# Reading a minibinder's interface with a NadR/Ttd14 AAA domain

The surface in question brings together an N-terminal strand, several helices and loops, and a C-terminal tail. It belongs to our target, a bacterial NadR/Ttd14 AAA domain-containing protein, possibly just one domain of it. Every structure and binding effect here is a prediction, and nothing has been measured.

The target: MAGNLKVGVVGACGTGKSELVTRLKKRGIDAHHIAQEHSYTPHMWQIVTNPDILIYLKVSFNVSLERKNFNLTFDEFNEQLQRLRHAEAHADLIINTDSLTPDEVFEDVMTSLLEI

The starting minibinder, 94 residues long: QKRRRKRRISKKEIREMRKALVEIFKRILPPDDYKKFRELIESGRSSEGMKFAFKALFKREWPIRLKRDEDKGEVYIEVTTDDGTVEVRKKVKQ

Predicted starting complex, target first:
């Protein structure tokens, strides 16, 4: 009963998936980081995790590049986006992280789940 | 069928719901955050005020649970504060 909606988090490199999952878990939410950006199976997120709520974190190439200390090519980024397109189409919530800190991403996720 | 009318939510009911929420935030938000919330509400910026208040609430490191009410098709958030449990209901699109 422990109320137990499962949250899945996907996104390209540099979106802060791990930071969001850590914050969600710290508050008691059943959250899972899903490495969909590294999978050639478009719906792997469903097979492996099958979350009740899917959160898609977006980032621009330039911001992702900066966050990854310039260890990312444009082709690598676009390949990740291709791997993510099924998850993006099925996401319950999409958050653009370009101008947000990890704390702000968490706050926006929580308020967006309330549709405030 | 024609004799049954859908009940409208009265202005009084809306005011009472708002008063209850204001009292909850008064108890659990820090005084400066509550003051900002009230300024937004009183200036007619109620949507901004509510968003601000919930962001302030989520900054408290109180436990949060996401739950589903299967009968109503609602997802809701339960926050366990030092003064009791706050339940906030909102329909989440699935």
């Amino acid at each position: 009963m422990a109320g137990n909606l499962k949250v899945g988090v996907v996104g390209a490199c540099g979106t802060g998936k791990s930071e969001l999952v850590t914050r969600l878990k710290k508050r008691g939410i059943d959250a899972h980081h899903i490495a969909q950006e590294h999978s050639y199976t478009p719906h792997m997120w469903q097979i492996v995790t099958n979350p009740d709520i899917l959160i898609y974190l977006k980032v621009s190439f330039n911001v992702s590049l900066e966050r990854k200390n310039f260890n990312l090519t444009f082709d690598e980024f676009n390949e990740q986006l291709q791997r993510l397109r099924h998850a993006e189409a099925h996401a319950d919530l999409i958050i653009n992280t370009d101008s947000l800190t990890p704390d702000e991403v968490f706050e926006d996720v929580m308020t967006s789940l309330l549709e405030i | 069928q024609k004799r049954r009318r859908k009940r409208r939510i009265s202005k009084k009911e809306i005011r009472e719901m708002r008063k209850a929420l204001v009292e909850i935030f008064k108890r659990i938000l820090p005084p400066d955050d509550y003051k900002k919330f009230r300024e937004l509400i009183e200036s007619g910026r109620s949507s901004e005020g509510m968003k601000f208040a919930f962001k302030a609430l989520f900054k408290r490191e109180w436990p949060i649970r996401l739950k589903r009410d299967e009968d109503k098709g609602e997802v809701y958030i339960e926050v366990t504060t030092d003064d009791g449990t706050v339940e906030v209901r909102k329909k989440v699109k699935q």

Each trial makes one or two swaps in the binder and is judged against the current lead, the best design so far.

## Ile9Ala/Ile64Met

Ile9 sits in a loop and Ile64 in the first strand. The starting design has no reliable placement, so neither has known contacts. Would you estimate that these swaps strengthen, weaken or preserve binding?

They strengthen it greatly, by this estimate, and the variant becomes the current lead. Met64 makes a backbone-to-backbone hydrogen bond with target Arg27 and rests against Arg27 and Ile29, while Ala9 finds no lasting partner. Flexible methionine may fit better than branched isoleucine, but neither swap is tested alone.

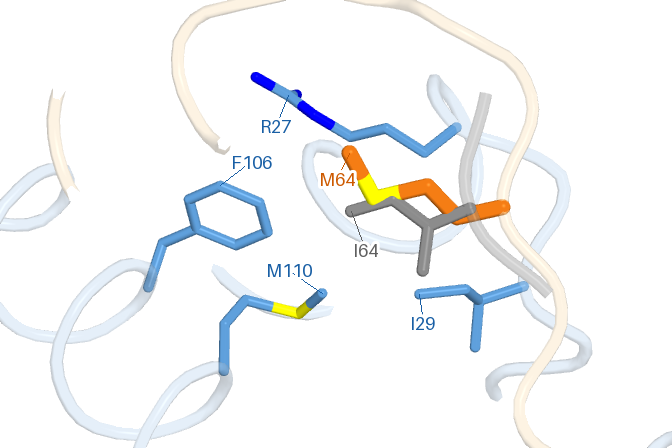
Ile64Met near target Arg27, Ile29, Phe106 and Met110, with the old side chain gray, the new orange and target residues blue. In every panel, a dashed line is a polar contact in that particular model; the text follows the consensus of the predictions, so the two can differ.

## Phe54Tyr/Glu74Tyr

Phe54, in the third helix, leans on target Thr111 and Leu114. Glu74, in the second strand, grazes target Ile116. Do two tyrosines improve recognition?

No, predicted recognition worsens sharply, and no reliable placement remains. A hydroxyl may be costly beside the nonpolar target Leu114, though either swap could be responsible.

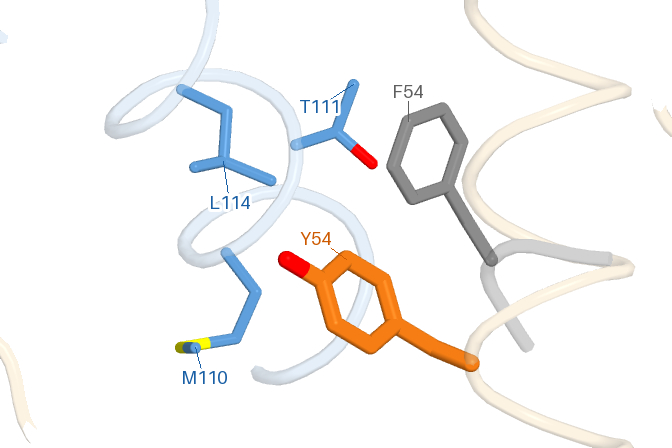
Phe54Tyr beside target Met110, Thr111 and Leu114.

## Leu66Lys/Arg68Thr

Both first-strand residues touch target Leu5. Leu66 also pairs with its backbone and nestles against target Ile29 and Leu113. What is this pair likely to do to binding?

Likely diminish it severely, leaving no convincing complex. Putting a charge among those hydrocarbon side chains is a plausible cause, but losing Arg68 may contribute.

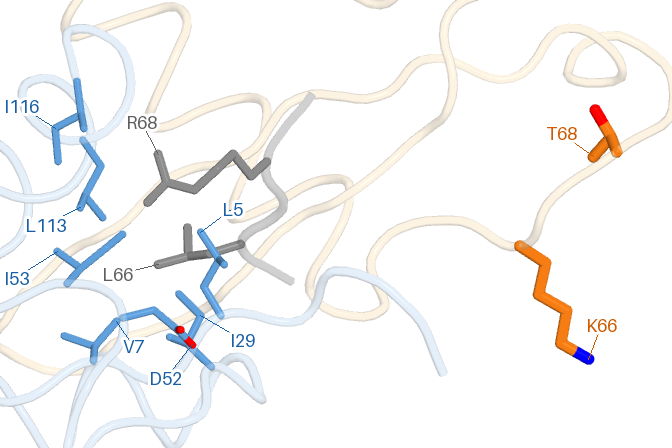
Leu66Lys/Arg68Thr laid onto the earlier pose, near target Leu5, Ile29, Asp52 and Leu113.

## Glu61Ile/Glu74Leu

Glu61, in a loop, forms a salt bridge with target Lys26, while Glu74 brushes target Ile116. What happens to binding when both turn nonpolar?

It likely falls steeply, and the binder's placement becomes uncertain. Two negative charges leave together, so we cannot tell which matters.

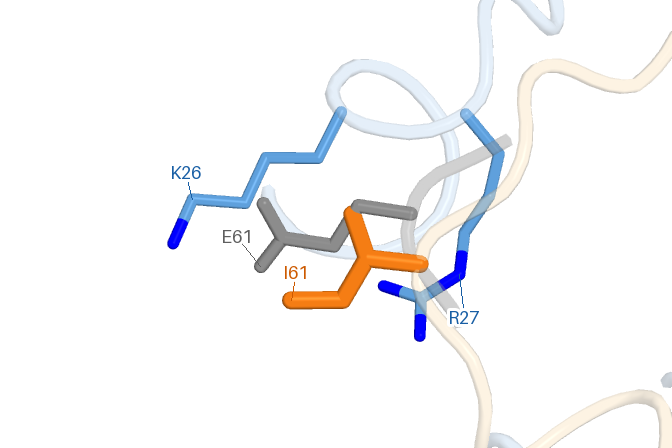
Glu61Ile beside target Lys26 and Arg27.

## Lys55Arg

Lys55, in the third helix, lies against target Glu107. Does arginine strengthen, weaken or preserve binding?

It roughly preserves it, by this estimate, and the current lead stays. Arg55 adds a salt bridge to Glu107, but binder Val75 loses touch with target Leu5. The gain and loss may cancel.

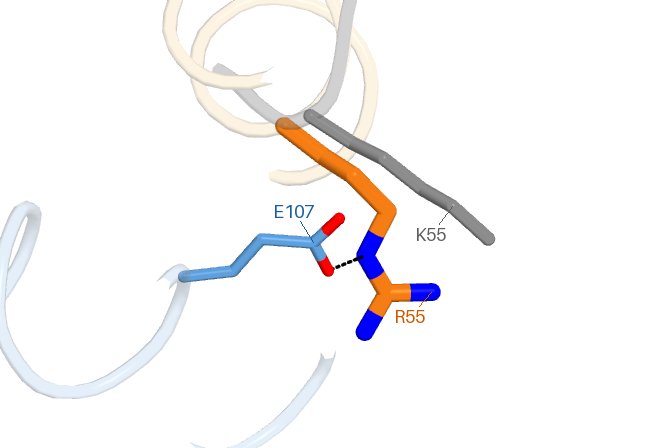
Lys55Arg beside target Glu107.

## Glu61Gly

This swap removes the side chain that bridges to target Lys26. Does recognition improve?

No, predicted recognition hardly changes. Gly61 only skims target Arg27. Binder Phe58 also leaves target Thr111, and binder Lys90 loses its salt bridge to target Glu115. The bridge to Lys26 appears dispensable, perhaps because water competes for such charges.

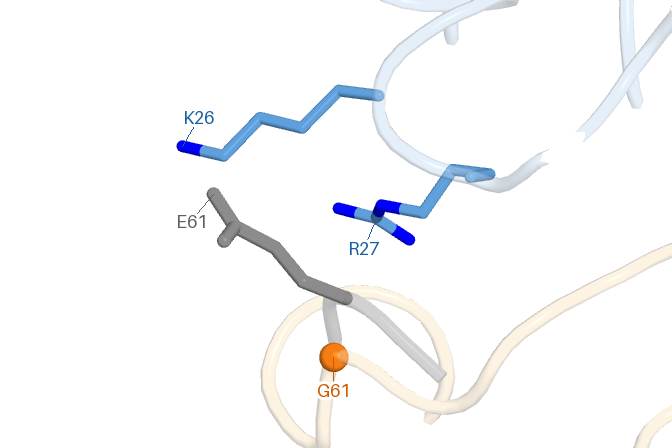
Glu61Gly near target Lys26 and Arg27.

## Arg68Lys/Lys91Tyr

Arg68 rests on target Leu5, and Lys91, in the third strand, on target Glu115. What are these swaps likely to do?

Likely diminish binding. Lys68 still reaches Leu5, but Tyr91 holds no stable contact. Removing a positive charge near Glu115 could explain the decline, though the lysine swap is not cleared.

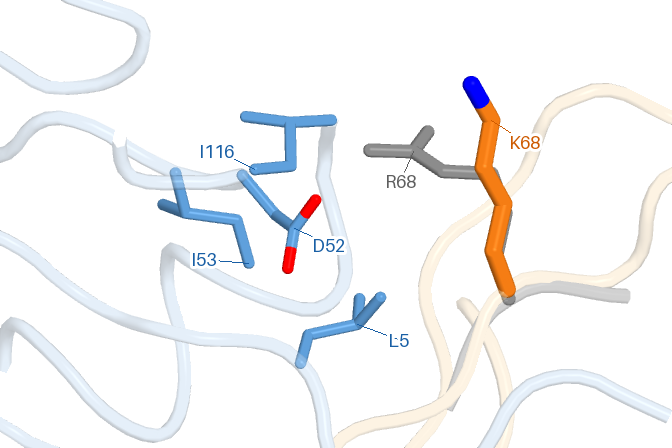
Arg68Lys near target Leu5, Asp52, Ile53 and Ile116.

## Glu61Thr

Now a small polar residue replaces the partner of target Lys26. What happens to binding?

It likely stays put. Thr61 lightly touches target Lys26 and Arg27, with no salt bridge. Since glycine is also tolerated, suspicion for the Glu61Ile/Glu74Leu loss shifts toward position 74, although isoleucine alone is untested.

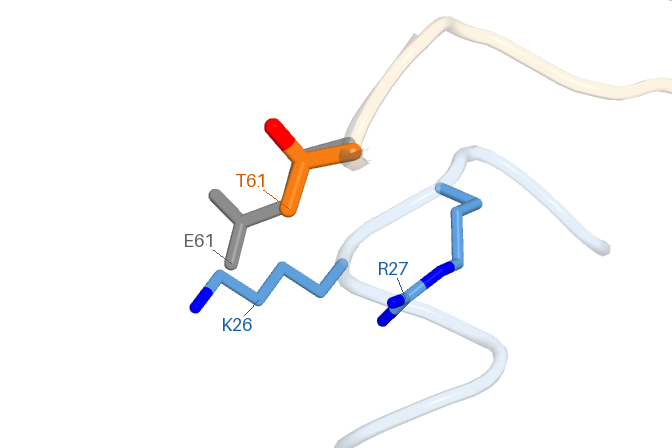
Glu61Thr beside target Lys26 and Arg27.

## Met64Lys

Met64 lies against target Arg27 and Ile29. What is your estimate for lysine: stronger, weaker or the same?

Much weaker, by this estimate, with no dependable pose. Lysine is similarly long and flexible, so its charge is the probable trouble, poorly suited to both nonpolar Ile29 and positive Arg27.

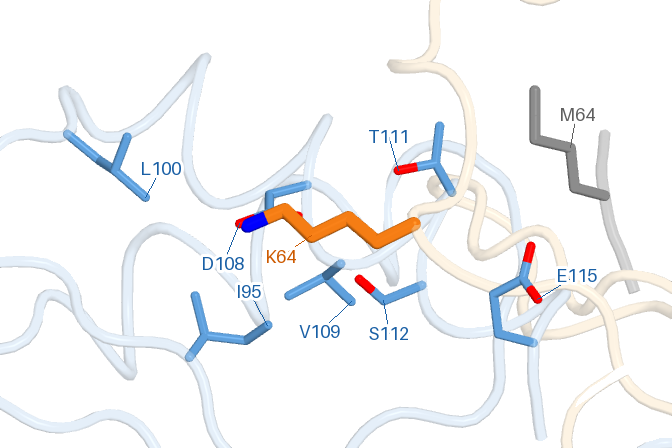
Met64Lys laid onto the earlier pose, with target Asp108, Val109, Thr111 and Ser112.

## Glu74Pro

Glu74 makes only glancing contact with target Ile116. Does proline improve recognition?

No, predicted recognition drops drastically, and the placement is lost. Proline can disrupt a strand, but the tyrosine and leucine variants also fare badly. Glutamate may support the binder's fold or charge balance; its faint contact explains little.

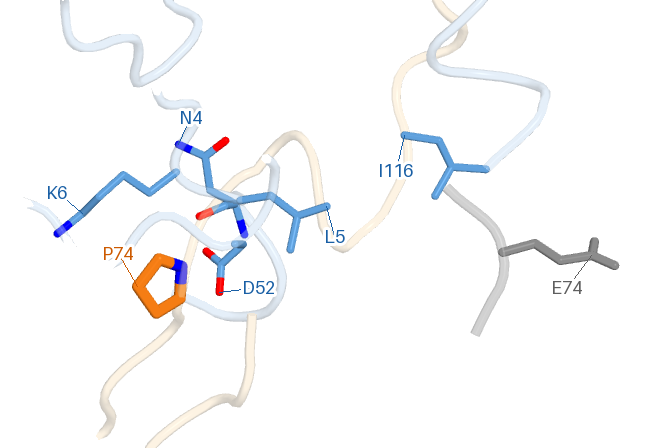
Glu74Pro laid onto the earlier pose, near target Leu5, Lys6, Asp52 and Ile116.

## Phe54Leu

Phe54 presses on target Thr111 and Leu114. What is leucine likely to do?

Likely enhance binding, and this variant becomes the current lead. Leu54 scarcely reaches those residues, but its neighbors gain. Binder Lys55 forms a salt bridge with target Asp108, while binder Lys59 touches target Glu107 and hydrogen-bonds through its backbone to target Arg27. A smaller nonpolar side chain may let the helix settle more comfortably.

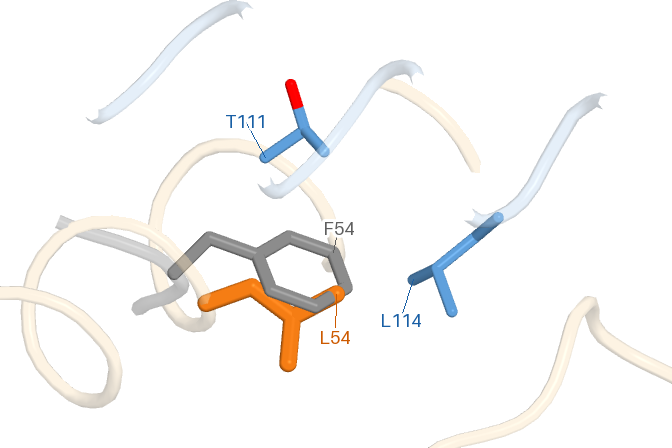
Phe54Leu beside target Thr111 and Leu114.

## Ser47Tyr/Pro63Thr

Ser47, in the third helix, has no consistent partner, and Pro63, in the first strand, grazes target Arg27. What happens to binding in this variant?

It likely goes up, giving a new current lead with a shifted pose. Tyr47 hydrogen-bonds to target Asp108 and lies on Thr111, and Thr63 sits more fully against Arg27.

Binder Arg8 gains a salt bridge to target Asp92 and a hydrogen bond to the backbone of target His90, while binder Ala9 pairs with the backbone of target Asp52. In exchange, binder Lys55 loses its Asp108 bridge, and binder Phe58 its contacts with Arg27 and Thr111. Tyrosine's reach and threonine's suitability for strands may both help; we cannot separate them.

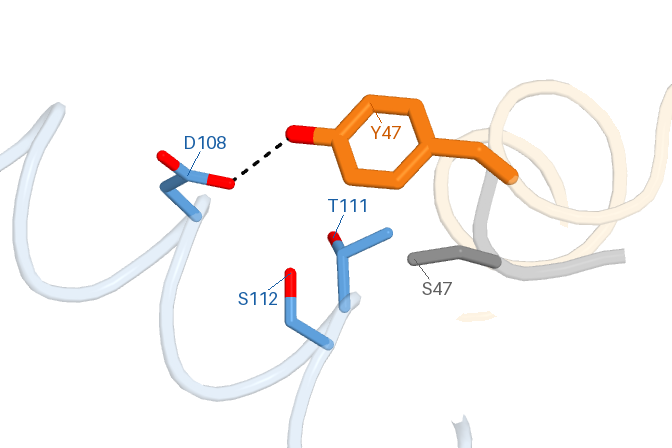
Ser47Tyr near target Asp108, Thr111 and Ser112, with the old binder laid onto the new pose.

## Lys6Pro/Asp69Lys

Binder Lys6, in a loop, hydrogen-bonds through its backbone to target Asn50. Asp69, in the first strand, touches target Ala2. Do these swaps strengthen, weaken or preserve binding?

They weaken it greatly, by this estimate, and no credible pose survives. Proline restricts the backbone and lacks an amide hydrogen, while lysine reverses the charge at 69. Either could be to blame.

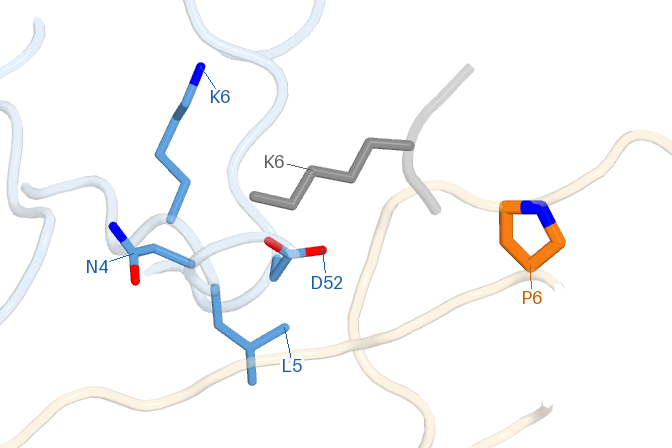
Lys6Pro laid onto the earlier pose, near target Asn4, Leu5, Lys6 and Asp52.

## Arg18Gln

Arg18, in the first helix, lies along target Leu114 and Glu115 and forms a salt bridge with the latter. Does glutamine improve recognition?

No, predicted recognition worsens greatly. Gln18 touches both residues and target Ile116, and hydrogen-bonds to the Glu115 backbone, but the salt bridge is gone. Binder Ile14 also lets go of target Ile53 and Leu114, and binder Phe58 of target Met110. The charge pair may hold this nonpolar packing in place.

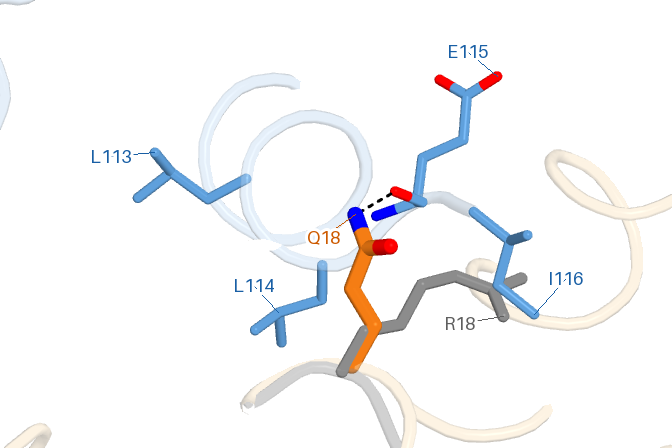
Arg18Gln beside target Leu113, Leu114, Glu115 and Ile116.

## Ala9Glu/Asp69Thr

Ala9 sits against target Asp52, backbone bonded to backbone, and Asp69 touches target Ala2. What is this pair likely to do?

Likely diminish binding heavily, with no trustworthy placement. Glutamate could repel Asp52. Yet both variants lacking Asp69 fare poorly, so that loss may matter too.

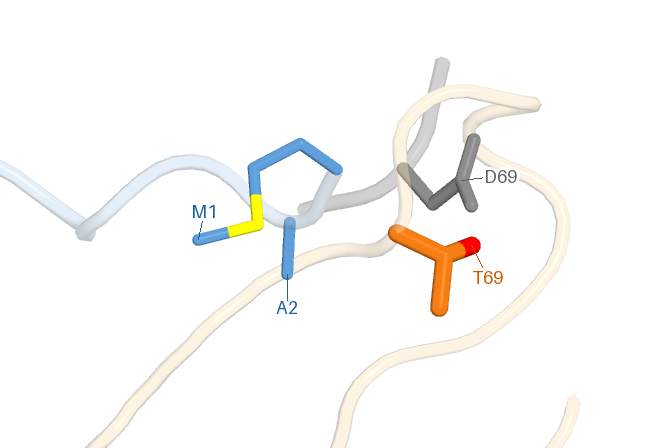
Asp69Thr near target Met1 and Ala2.

## Tyr47Leu/Met50Tyr

These third-helix residues both rest on target Thr111, and Tyr47 hydrogen-bonds to target Asp108. What happens to binding?

It likely plunges, and the pose becomes unreliable. Leucine cannot make that hydrogen bond, and a ring at 50 may crowd the helix, but their effects are entangled.

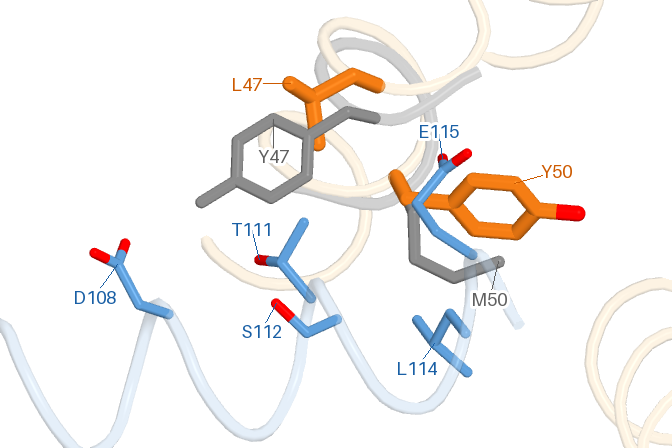
Tyr47Leu/Met50Tyr near target Asp108, Thr111 and Leu114.

## Lys6Arg

Binder Lys6 contacts target Asn50 through its backbone. Would you estimate that arginine strengthens, weakens or preserves binding?

It about preserves it, by this estimate, so the current lead stands. Arg6 keeps that bond, adds one to the backbone of target Asn4, and forms a salt bridge with target Asp52. It also presses against the target's own Lys6, whose like charge may offset the gains.

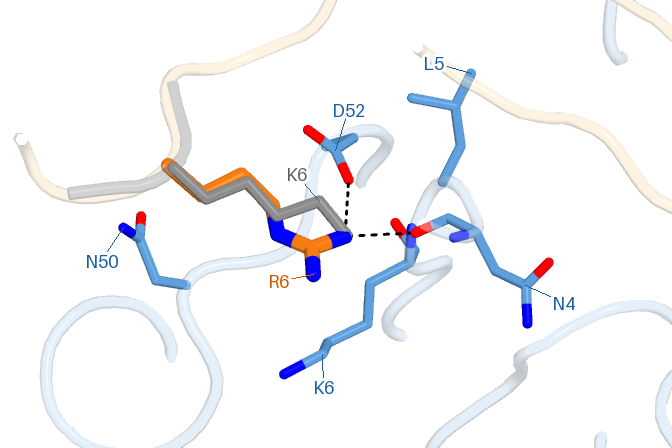
Lys6Arg near target Asn4, Lys6, Asn50 and Asp52.

## What does this target want?

The best design carries Ile9Ala/Ser47Tyr/Phe54Leu/Pro63Thr/Ile64Met. Its modelled interface is confident, and it is predicted to bind far better than the start.

Its sequence: QKRRRKRRASKKEIREMRKALVEIFKRILPPDDYKKFRELIESGRSYEGMKFALKALFKREWTMRLKRDEDKGEVYIEVTTDDGTVEVRKKVKQ

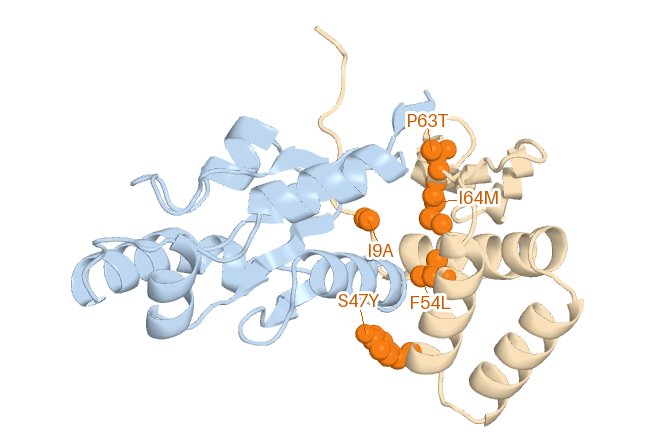
The whole final complex, with the target pale blue, the binder pale orange and side chains that differ from the start as orange spheres.

The predictions favor a binder strand whose backbone bonds to the target: position 64 to Arg27, 66 to Leu5 and 68 to Gly3. They favor nonpolar Met64 and Leu66 over target Ile29. Binder Ile14, Met17 and Leu21 cover target Leu114, while binder Leu54, Phe58 and Trp62 cover target Met110, with leucine preferred to phenylalanine at 54.

Among polar contacts, the clearest preference is for binder Arg18 opposite target Glu115. Binder Tyr47 by target Asp108 and a small residue at 9 by target Asp52 are supported only through paired swaps. Position 61 tolerates glycine or threonine, and extra salt bridges from 6 or 55 bring no clear predicted gain.

The predictions argue against lysine at 64, proline at 74 and neutralizing Arg18. More tentatively, they also disfavor charging position 66 or otherwise replacing Asp69 or Glu74, however modest those two acids' contacts look.